Side-chain replacements in a nanobody against Ribonuclease HI

A leucine on a helix of Ribonuclease HI, the enzyme that cuts RNA in RNA–DNA hybrids, sits amid the aromatic and branched side chains of our starting nanobody. The site extends along that helix and onto a neighboring strand.

Target sequence: MSKYIAYTDGGCQNTSVYGEGGSAYLIIHKREVVKTASKGFLYTTSNRMEMLAIISAVCSVPEGSDLIVYSDSKYAINVFSGIWKPKKNRDLIIKYNERVKTLSSVYFRWIKGHNGDKYNELVDSMCTNSINEIVQLHNLPNDRFKKVKVQLSFKFN

Starting nanobody: QVQLVESGGGPVEAGGSLRLSCAASGRTFRTFNMAWFRQAPGKEREFLSVLWLNVGITSIADSVKGRFTMSRDPAKITVYLQMNGLKPEDTAVYYCAAPRYNRYTDFRSPSGYNDWGQGTQVTVSS

Co-folded model of the target and the binder:
């Protein structure tokens, strides 16, 4: 009756000193994409972006719904399923647990990233676009990436 | 900028069918979605359908689901709207639209689209 499917994605430029990341989801109801959303962030992590995408998807469906969530983040799935109990990201865990209580069910399905699934490809494109948007919005410099000392390793080869 | 040109409108009797075409041309082909809207006299533009070109996924408005289908020519930047079981209430100017760049959110709102065709009139008689 109120059955929904979400595809979610989150990511971050781990080598950028600005930590730009993106979080995206889409919602399917009765075989139609009914909602898409994405947002860019600074000073974040991939795990936080994956978790936020799931939370946002849970918040986007009516109370009492049955929801299936597709994610390629074993971290987010295991944390929200209660299998892992990390010290970090407790604020997001609390938010998820509060919101998920309003749904009839939430069921996670892990998917391998870049597996040819069209919905996963769409949400991946949304996530990448939101990162590009936050870079442009803040005029982040092209030389924002952390430098590494690679010359020592090349001398031994 | 992309230029959009609709064609295939015209008069049709109730119960009939039409296929609208929207050809895209211009220097930029980085549009990730294209959409169909319509505007009846005195009303706001109404979302009908969207197609995300990069993945071939479509979504269609509830008001026309089962009657209208959106598709594309895989060899061109051309999208179609197949309209079956037409009713007098479908009388409107039909527009195709595209965002300038990388637009994924708020796909049902006209404000999400930067480039619009001139429109093609569809008139459904009783």
């Amino acid at each position: 009756m109120s059955k929904y499917i979400a595809y979610t994605d989150g990511g971050c430029q781990n080598t950028s000193v600005y930590g730009e990341g993106g979080s995206a989801y889409l919602i399917i109801h009765k075989r139609e994409v009914v909602k898409t959303a994405s947002k860019g962030f600074l000073y974040t992590t991939s795990n936080r972006m994956e978790m936020l995408a799931i939370i946002s998807a849970v918040c986007s469906v009516p109370e009492g719904s049955d929801l299936i969530v597709y994610s390629d983040s074993k971290y987010a799935i295991n944390v929200f399923s209660g299998i892992w109990k990390p010290k970090k990201n407790r604020d997001l865990i609390i938010k998820y647990n509060e919101r998920v209580k309003t749904l009839s069910s939430v069921y996670f399905r892990w998917i391998k990233g870049h597996n040819g699934d069209k919905y996963n490809e769409l949400v991946d494109s949304m996530c990448t676009n939101s990162i590009n948007e936050i870079v442009q919005l803040h005029n982040l410099p092209n030389d924002r990436f952390k430098k590494v000392k690679v010359q020592l390793s090349f001398k031994f080869n | 900028q992309v230029q959009l040109v609709e064609s295939g409108g015209g008069p049709v009797e109730a119960g009939g069918s039409l296929r609208l075409s929207c050809a895209a041309s211009g220097r930029t082909f980085r549009t990730f979605n294209m959409a169909w809207f319509r505007q009846a006299p005195g009303k706001e533009r109404e979302f009908l359908s969207v197609l995300w070109l990069n993945v071939g996924i479509t979504s269609i408005a509830d008001s026309v689901k089962g009657r209208f289908t959106m598709s594309r020519d895989p060899a061109k930047i051309t999208v179609y709207l197949q309209m079956n079981g037409l009713k007098p209430e479908d009388t409107a100017v039909y527009y195709c639209a595209a965002p300038r760049y990388n637009r994924y959110t708020d796909f049902r709102s006209p404000s999400g689209y930067n480039d619009w065709g001139q429109g093609t009139q569809v008139t459904v008689s009783s």

That leucine is the target's L122, with residues numbered sequentially along each chain and not by an antibody scheme. Every structure here is computed, and each verdict rests on a prediction of the interface, not on a measured affinity.

1. What does the replacement R103G in the binder's CDR3 do to the starting design? Prediction: computed binding goes down. Neither arginine nor glycine keeps a lasting contact with the target, so contacts do not explain the drop. Glycine may make the loop more flexible.

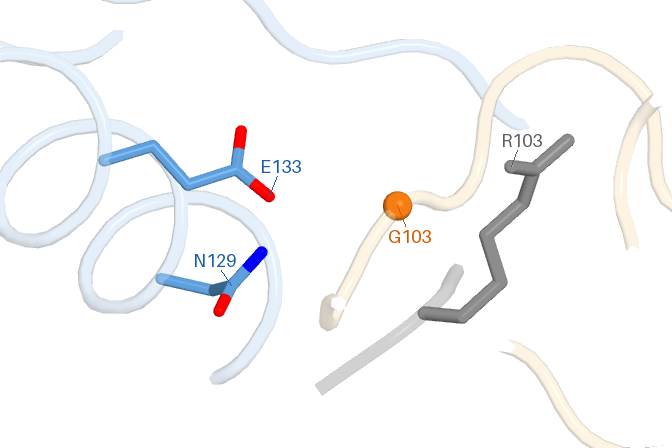
R103G near target N129 and E133, with the old side chain gray, the new residue orange and the target's residues blue. These views use one predicted model apiece and draw its polar contacts as dashes; a bond that most other predictions lack is treated as absent in the text.

2. Suppose we add a hydroxyl to a CDR3 ring, with F107Y? Prediction: this design is expected to be a far weaker binder. F107 lies against the target's strand at V33, V34, K35 and T36, while the tyrosine design cannot be placed reliably. Perhaps this spot has no room or partner for a hydroxyl.

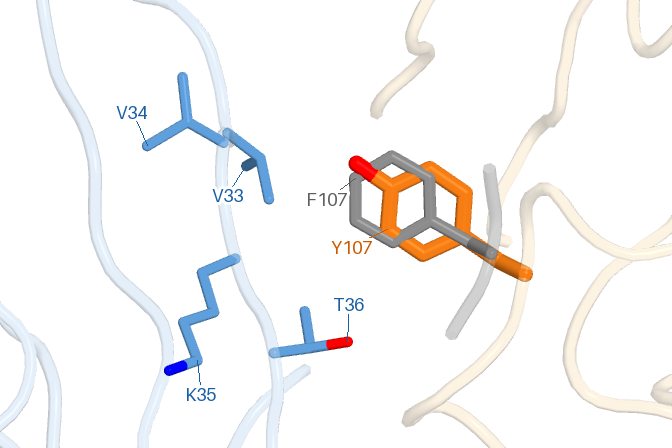
F107Y beside target V33, V34, K35 and T36.

3. What about W52E, in CDR2? Prediction: affinity is expected to fall steeply. The tryptophan spans strand and helix, touching target V33, T36 and L122, and with glutamate no dependable binding arrangement emerges. A smaller, charged side chain is probably a poor cover for this largely nonpolar patch.

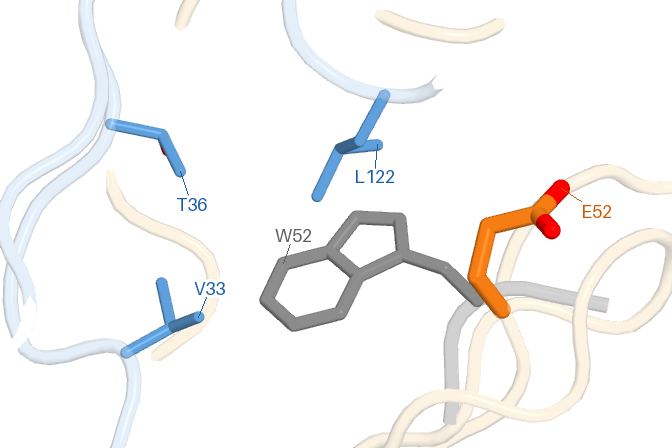
W52E laid onto the earlier design's pose, with target V33, T36 and L122.

4. How does R108W in CDR3 fare? Prediction: computed binding goes down sharply. The arginine only grazes target V33 and V34, yet the tryptophan design has no clear position on the target. Such light contacts do not explain the loss, though the ring's bulk or the missing charge could matter.

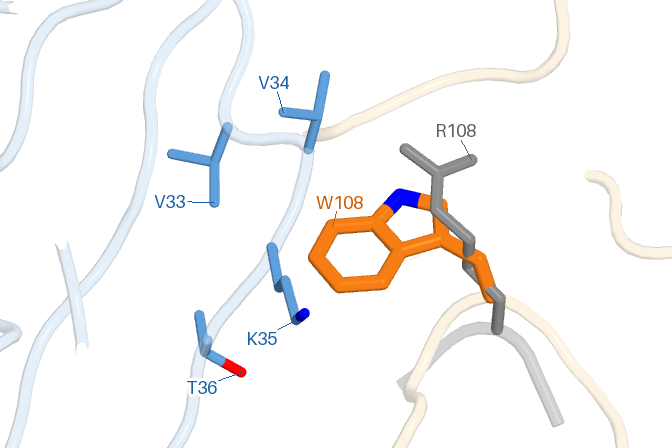
R108W alongside target V33, V34, K35 and T36.

5. What follows from lengthening a CDR2 side chain with V55M? Prediction: the replacement is expected to reduce affinity greatly. V55 rests on the target's helix at E121 and L122, whereas the methionine design's placement is uncertain. Both residues are hydrophobic, which suggests that valine's compact shape matters.

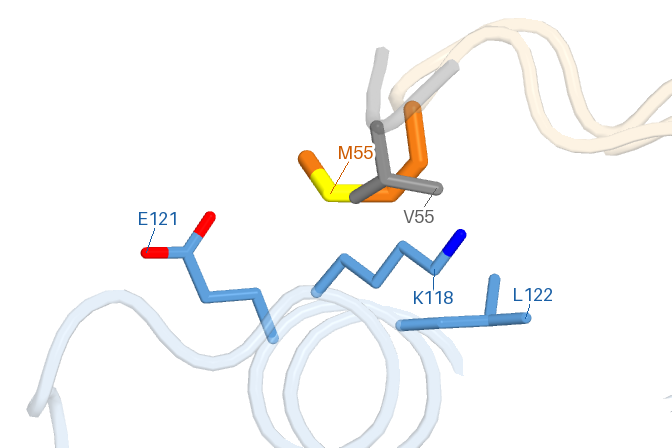
V55M with target K118, E121 and L122.

6. And if T105G removes a side chain from CDR3? Prediction: we expect a weaker binder. Threonine sits against target A37, while glycine only brushes T36 and A37. Lost packing or a looser backbone could be responsible.

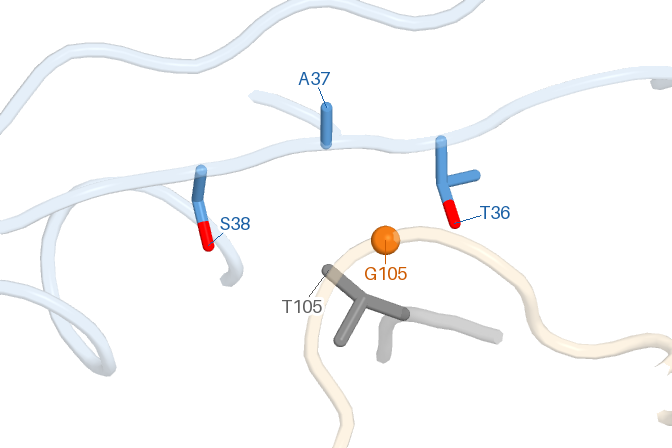
T105G near target T36, A37 and S38.

7. What happens when S59R brings a positive charge into CDR2? Prediction: computed binding drops a long way. S59 hydrogen-bonds to the backbone of target V33, and the arginine design yields no trustworthy model of the complex. A position so close to the strand probably cannot house a long side chain.

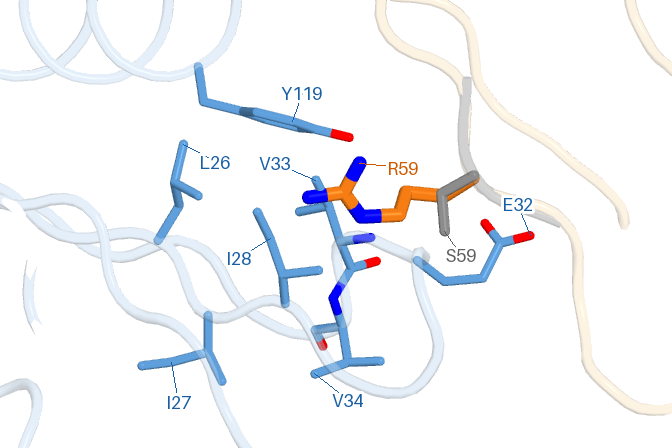
S59R laid onto the earlier design's pose, among target residues including E32, V33, V34 and Y119.

8. What comes of taking a hydroxyl off a CDR3 ring, with Y101F? Prediction: computed binding goes up. The tyrosine has no persistent target contact, and phenylalanine just reaches target E133. So faint a touch hardly explains the gain, and the loop may be settling differently. Y101F is carried forward in the new running best.

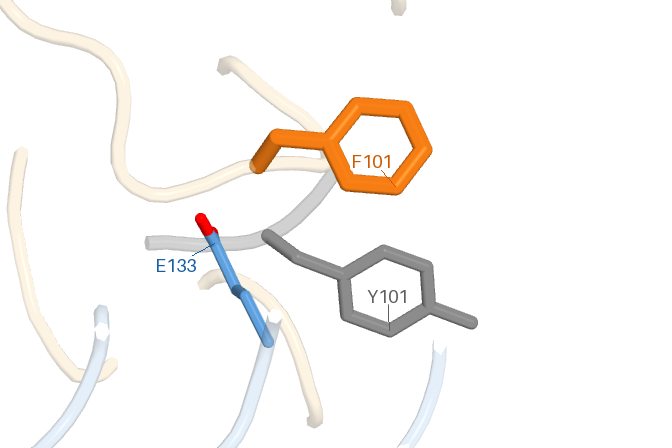
Y101F near target E133, with the old binder laid onto the new pose.

9. With F101 in place, what does N102D do next door? Prediction: computed binding stays about the same. In the running best, N102 leans on target E133. Aspartate skims E133 and Q136, and the binder's T105 loses its packing on target A37. These contacts seem to carry little weight, and the replacement is not kept.

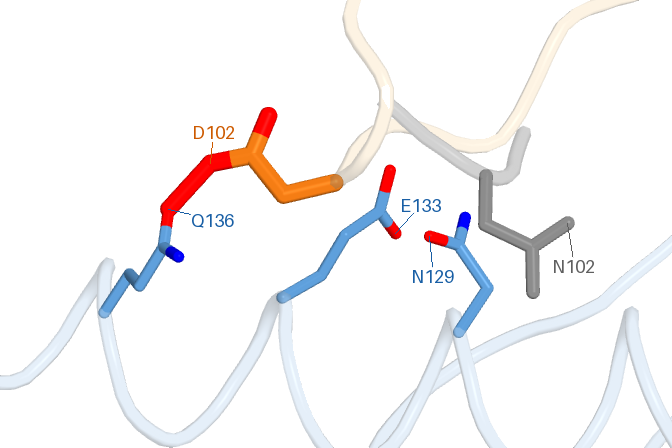
N102D with target N129, E133 and Q136, the old binder laid onto the new pose.

10. How does T105G behave alongside F101? Prediction: it is expected to reduce affinity relative to the running best. Packing on target A37 gives way to a faint touch on T36. The binder's V55 gains a backbone hydrogen bond to target K118, which apparently does not make up the difference.

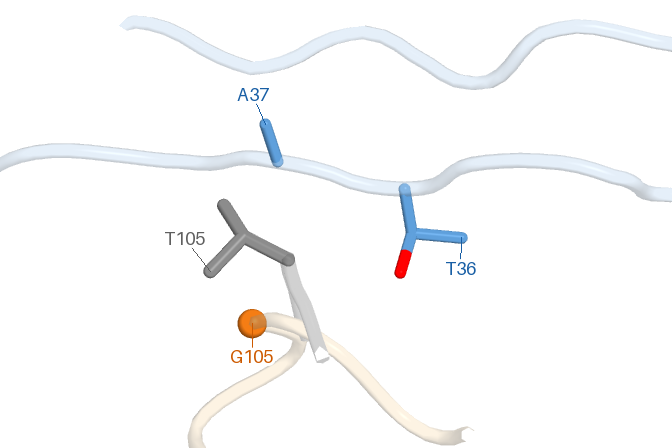
T105G beside target T36 and A37.

11. What if CDR3 takes the replacement N102T? Prediction: this design is expected to be a stronger binder. Where asparagine simply rests against target E133, threonine hydrogen-bonds to N129 and E133 and adds a backbone hydrogen bond to E133. Its short, hydroxyl-bearing side chain seems to suit this polar stretch of helix, enough to outweigh the lost packing of binder T105 on target A37. The running best now carries Y101F and N102T.

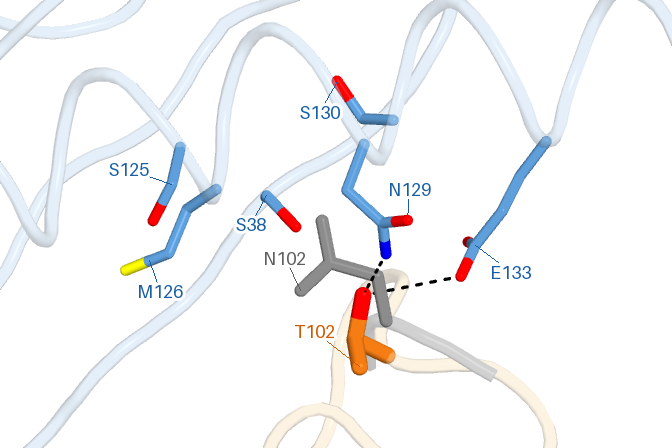
N102T with target S38, S125, M126, N129, S130 and E133.

12. What is the effect of trading a CDR3 ring for a small polar group, with F107S? Prediction: modelled affinity is far lower. Serine hydrogen-bonds to target T36, and the binder's R108 gains a hydrogen bond to the backbone of target V33. The ring's broad contact from V33 to T36 is gone, however, and the new bonds appear to be no substitute.

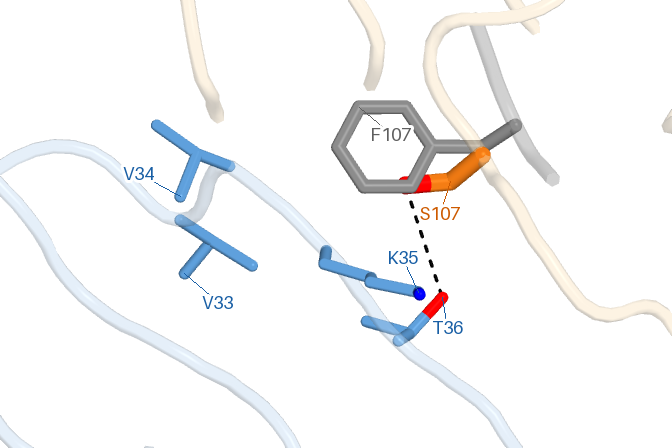
F107S against target V33, V34, K35 and T36.

13. And the same kind of trade elsewhere in CDR3, Y104S? Prediction: computed binding is essentially unchanged. Y104 lies on the target's helix in the starting design, but in the running best it only grazes S38, so there may be little left to lose. Serine lightly touches T36, A37 and S38, while binder T102 loses its hydrogen bond to target N129. The running best keeps Y104.

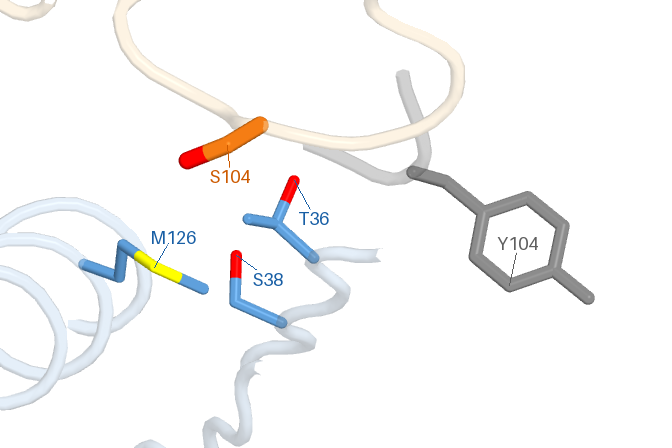
Y104S with target T36, S38 and M126, the old binder laid onto the new pose.

14. Where does R108H in CDR3 take us? Prediction: to a design expected to bind far more weakly. In the running best, R108 hydrogen-bonds to the backbone of target V34. Histidine packs against V34 instead, and binder T102 loses its bond to target N129. Since tryptophan also fares badly here, arginine's flexible reach or its charge may be what counts.

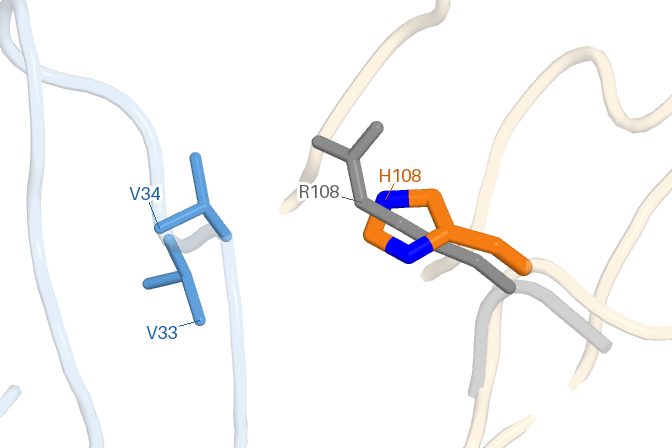
R108H next to target V33 and V34.

15. What does T105G do once T102 is present? Prediction: computed binding goes down. Threonine and glycine both make only glancing contact with target T36, but binder R103 loses its backbone hydrogen bond to target E133. Glycine costs something whether or not T105 packs on target A37, which suggests that threonine helps hold the loop's shape.

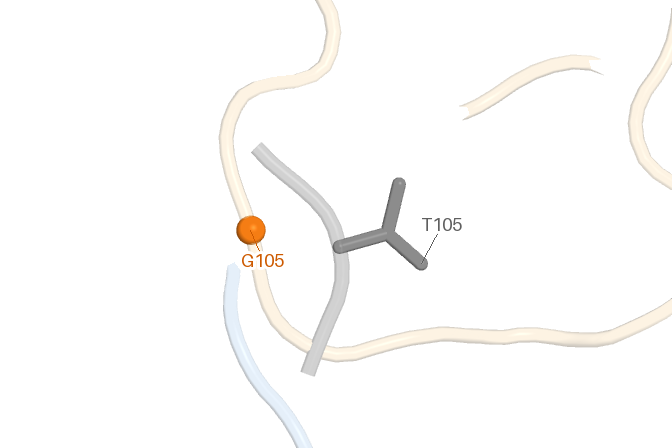
T105G, with no target residue near enough to be drawn.

16. How does F107Y play out in the loop carrying F101 and T102? Prediction: expected affinity is far lower than that of the running best. Phenylalanine still covers target V33 through T36, and the tyrosine design again finds no convincing placement. The intolerance seems to belong to this position, since it survives changes elsewhere in CDR3.

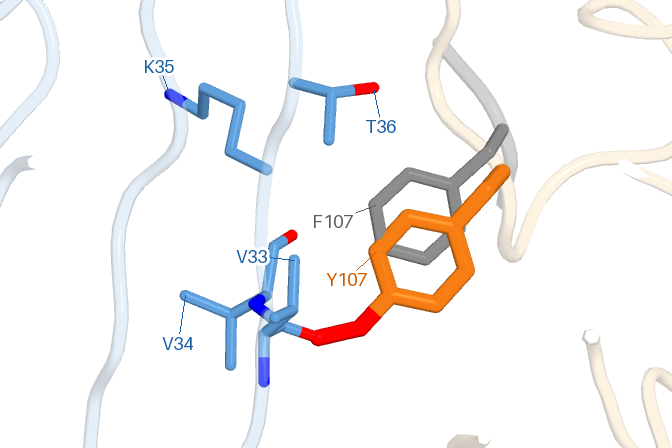
F107Y with target V33, V34, K35 and T36.

17. What if I57M puts an unbranched side chain into CDR2? Prediction: computed binding falls markedly. Isoleucine contacts target K118, Y119 and L122, while methionine keeps K118 and Y119 but lets go of L122. Hydrogen bonds also vanish from binder I60 to target E32, R103 to E133, and R108 to V34, although binder T102 gains one to target S38. Such scattered changes suggest that isoleucine helps seat the whole nanobody.

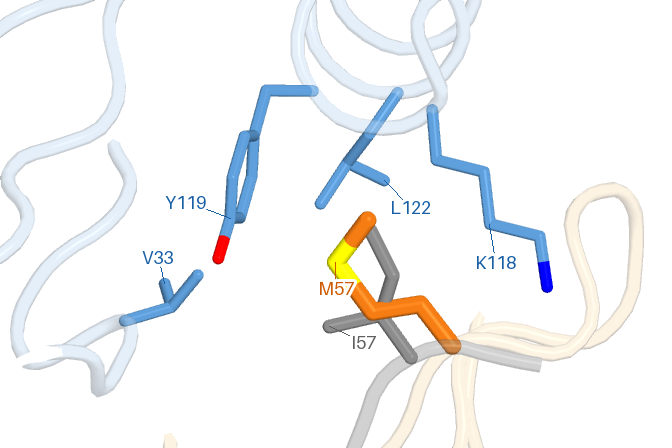
I57M among target V33, K118, Y119 and L122.

18. How does a flexible hydrophobic chain serve in CDR3, with F107M? Prediction: the replacement is expected to reduce affinity, though less severely than serine or tyrosine. Methionine only brushes target T36 where the ring covers V33 through T36, and binder R108 loses its hydrogen bond to the V34 backbone. Nonpolar character probably supplies part of what is needed, and the flat ring the rest.

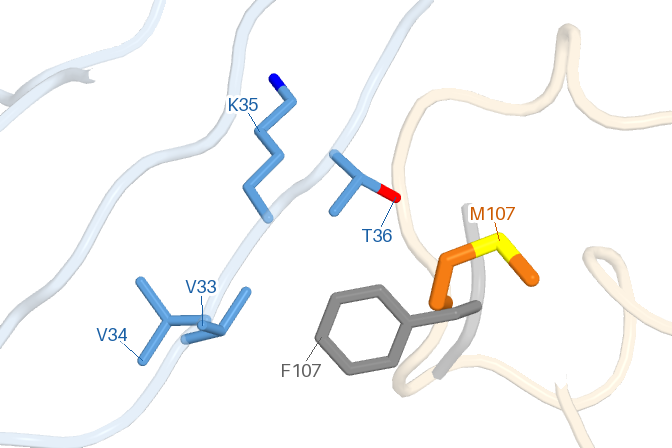
F107M beside target V33, V34, K35 and T36.

The best overall is design 11, which carries Y101F and N102T. Its predicted affinity is far higher than that of the starting nanobody, and its interface is modelled with moderate confidence.

Final nanobody: QVQLVESGGGPVEAGGSLRLSCAASGRTFRTFNMAWFRQAPGKEREFLSVLWLNVGITSIADSVKGRFTMSRDPAKITVYLQMNGLKPEDTAVYYCAAPRFTRYTDFRSPSGYNDWGQGTQVTVSS

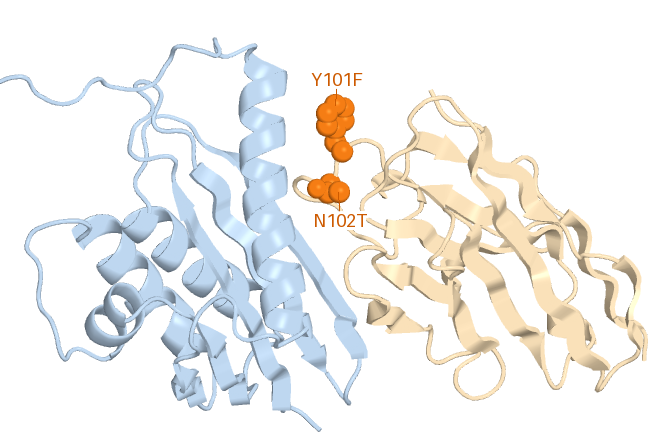
The whole final complex, with the target pale blue, the binder pale orange and the side chains from Y101F and N102T as orange spheres.

So what does this target want from a binder? The predictions favor closely fitted nonpolar side chains at the core: W52 between the target's strand and helix, branched V55 and I57 around target L122, and phenylalanine at 107 along target V33 to T36. They favor hydrogen bonds to the strand's backbone, from a small S59 and a long R108, while the framework's I60 and K65, never varied here, engage target E32. Toward target N129 and E133, they prefer phenylalanine at binder position 101 and a hydrogen-bonding threonine at 102. With those in place, position 104 tolerates serine.

The predictions argue against glycine at binder positions 103 and 105, methionine at 55 and 57, glutamate at 52, arginine at 59, and tryptophan or histidine at 108. At 107, every alternative tried lowers computed binding, even one that adds only a hydroxyl.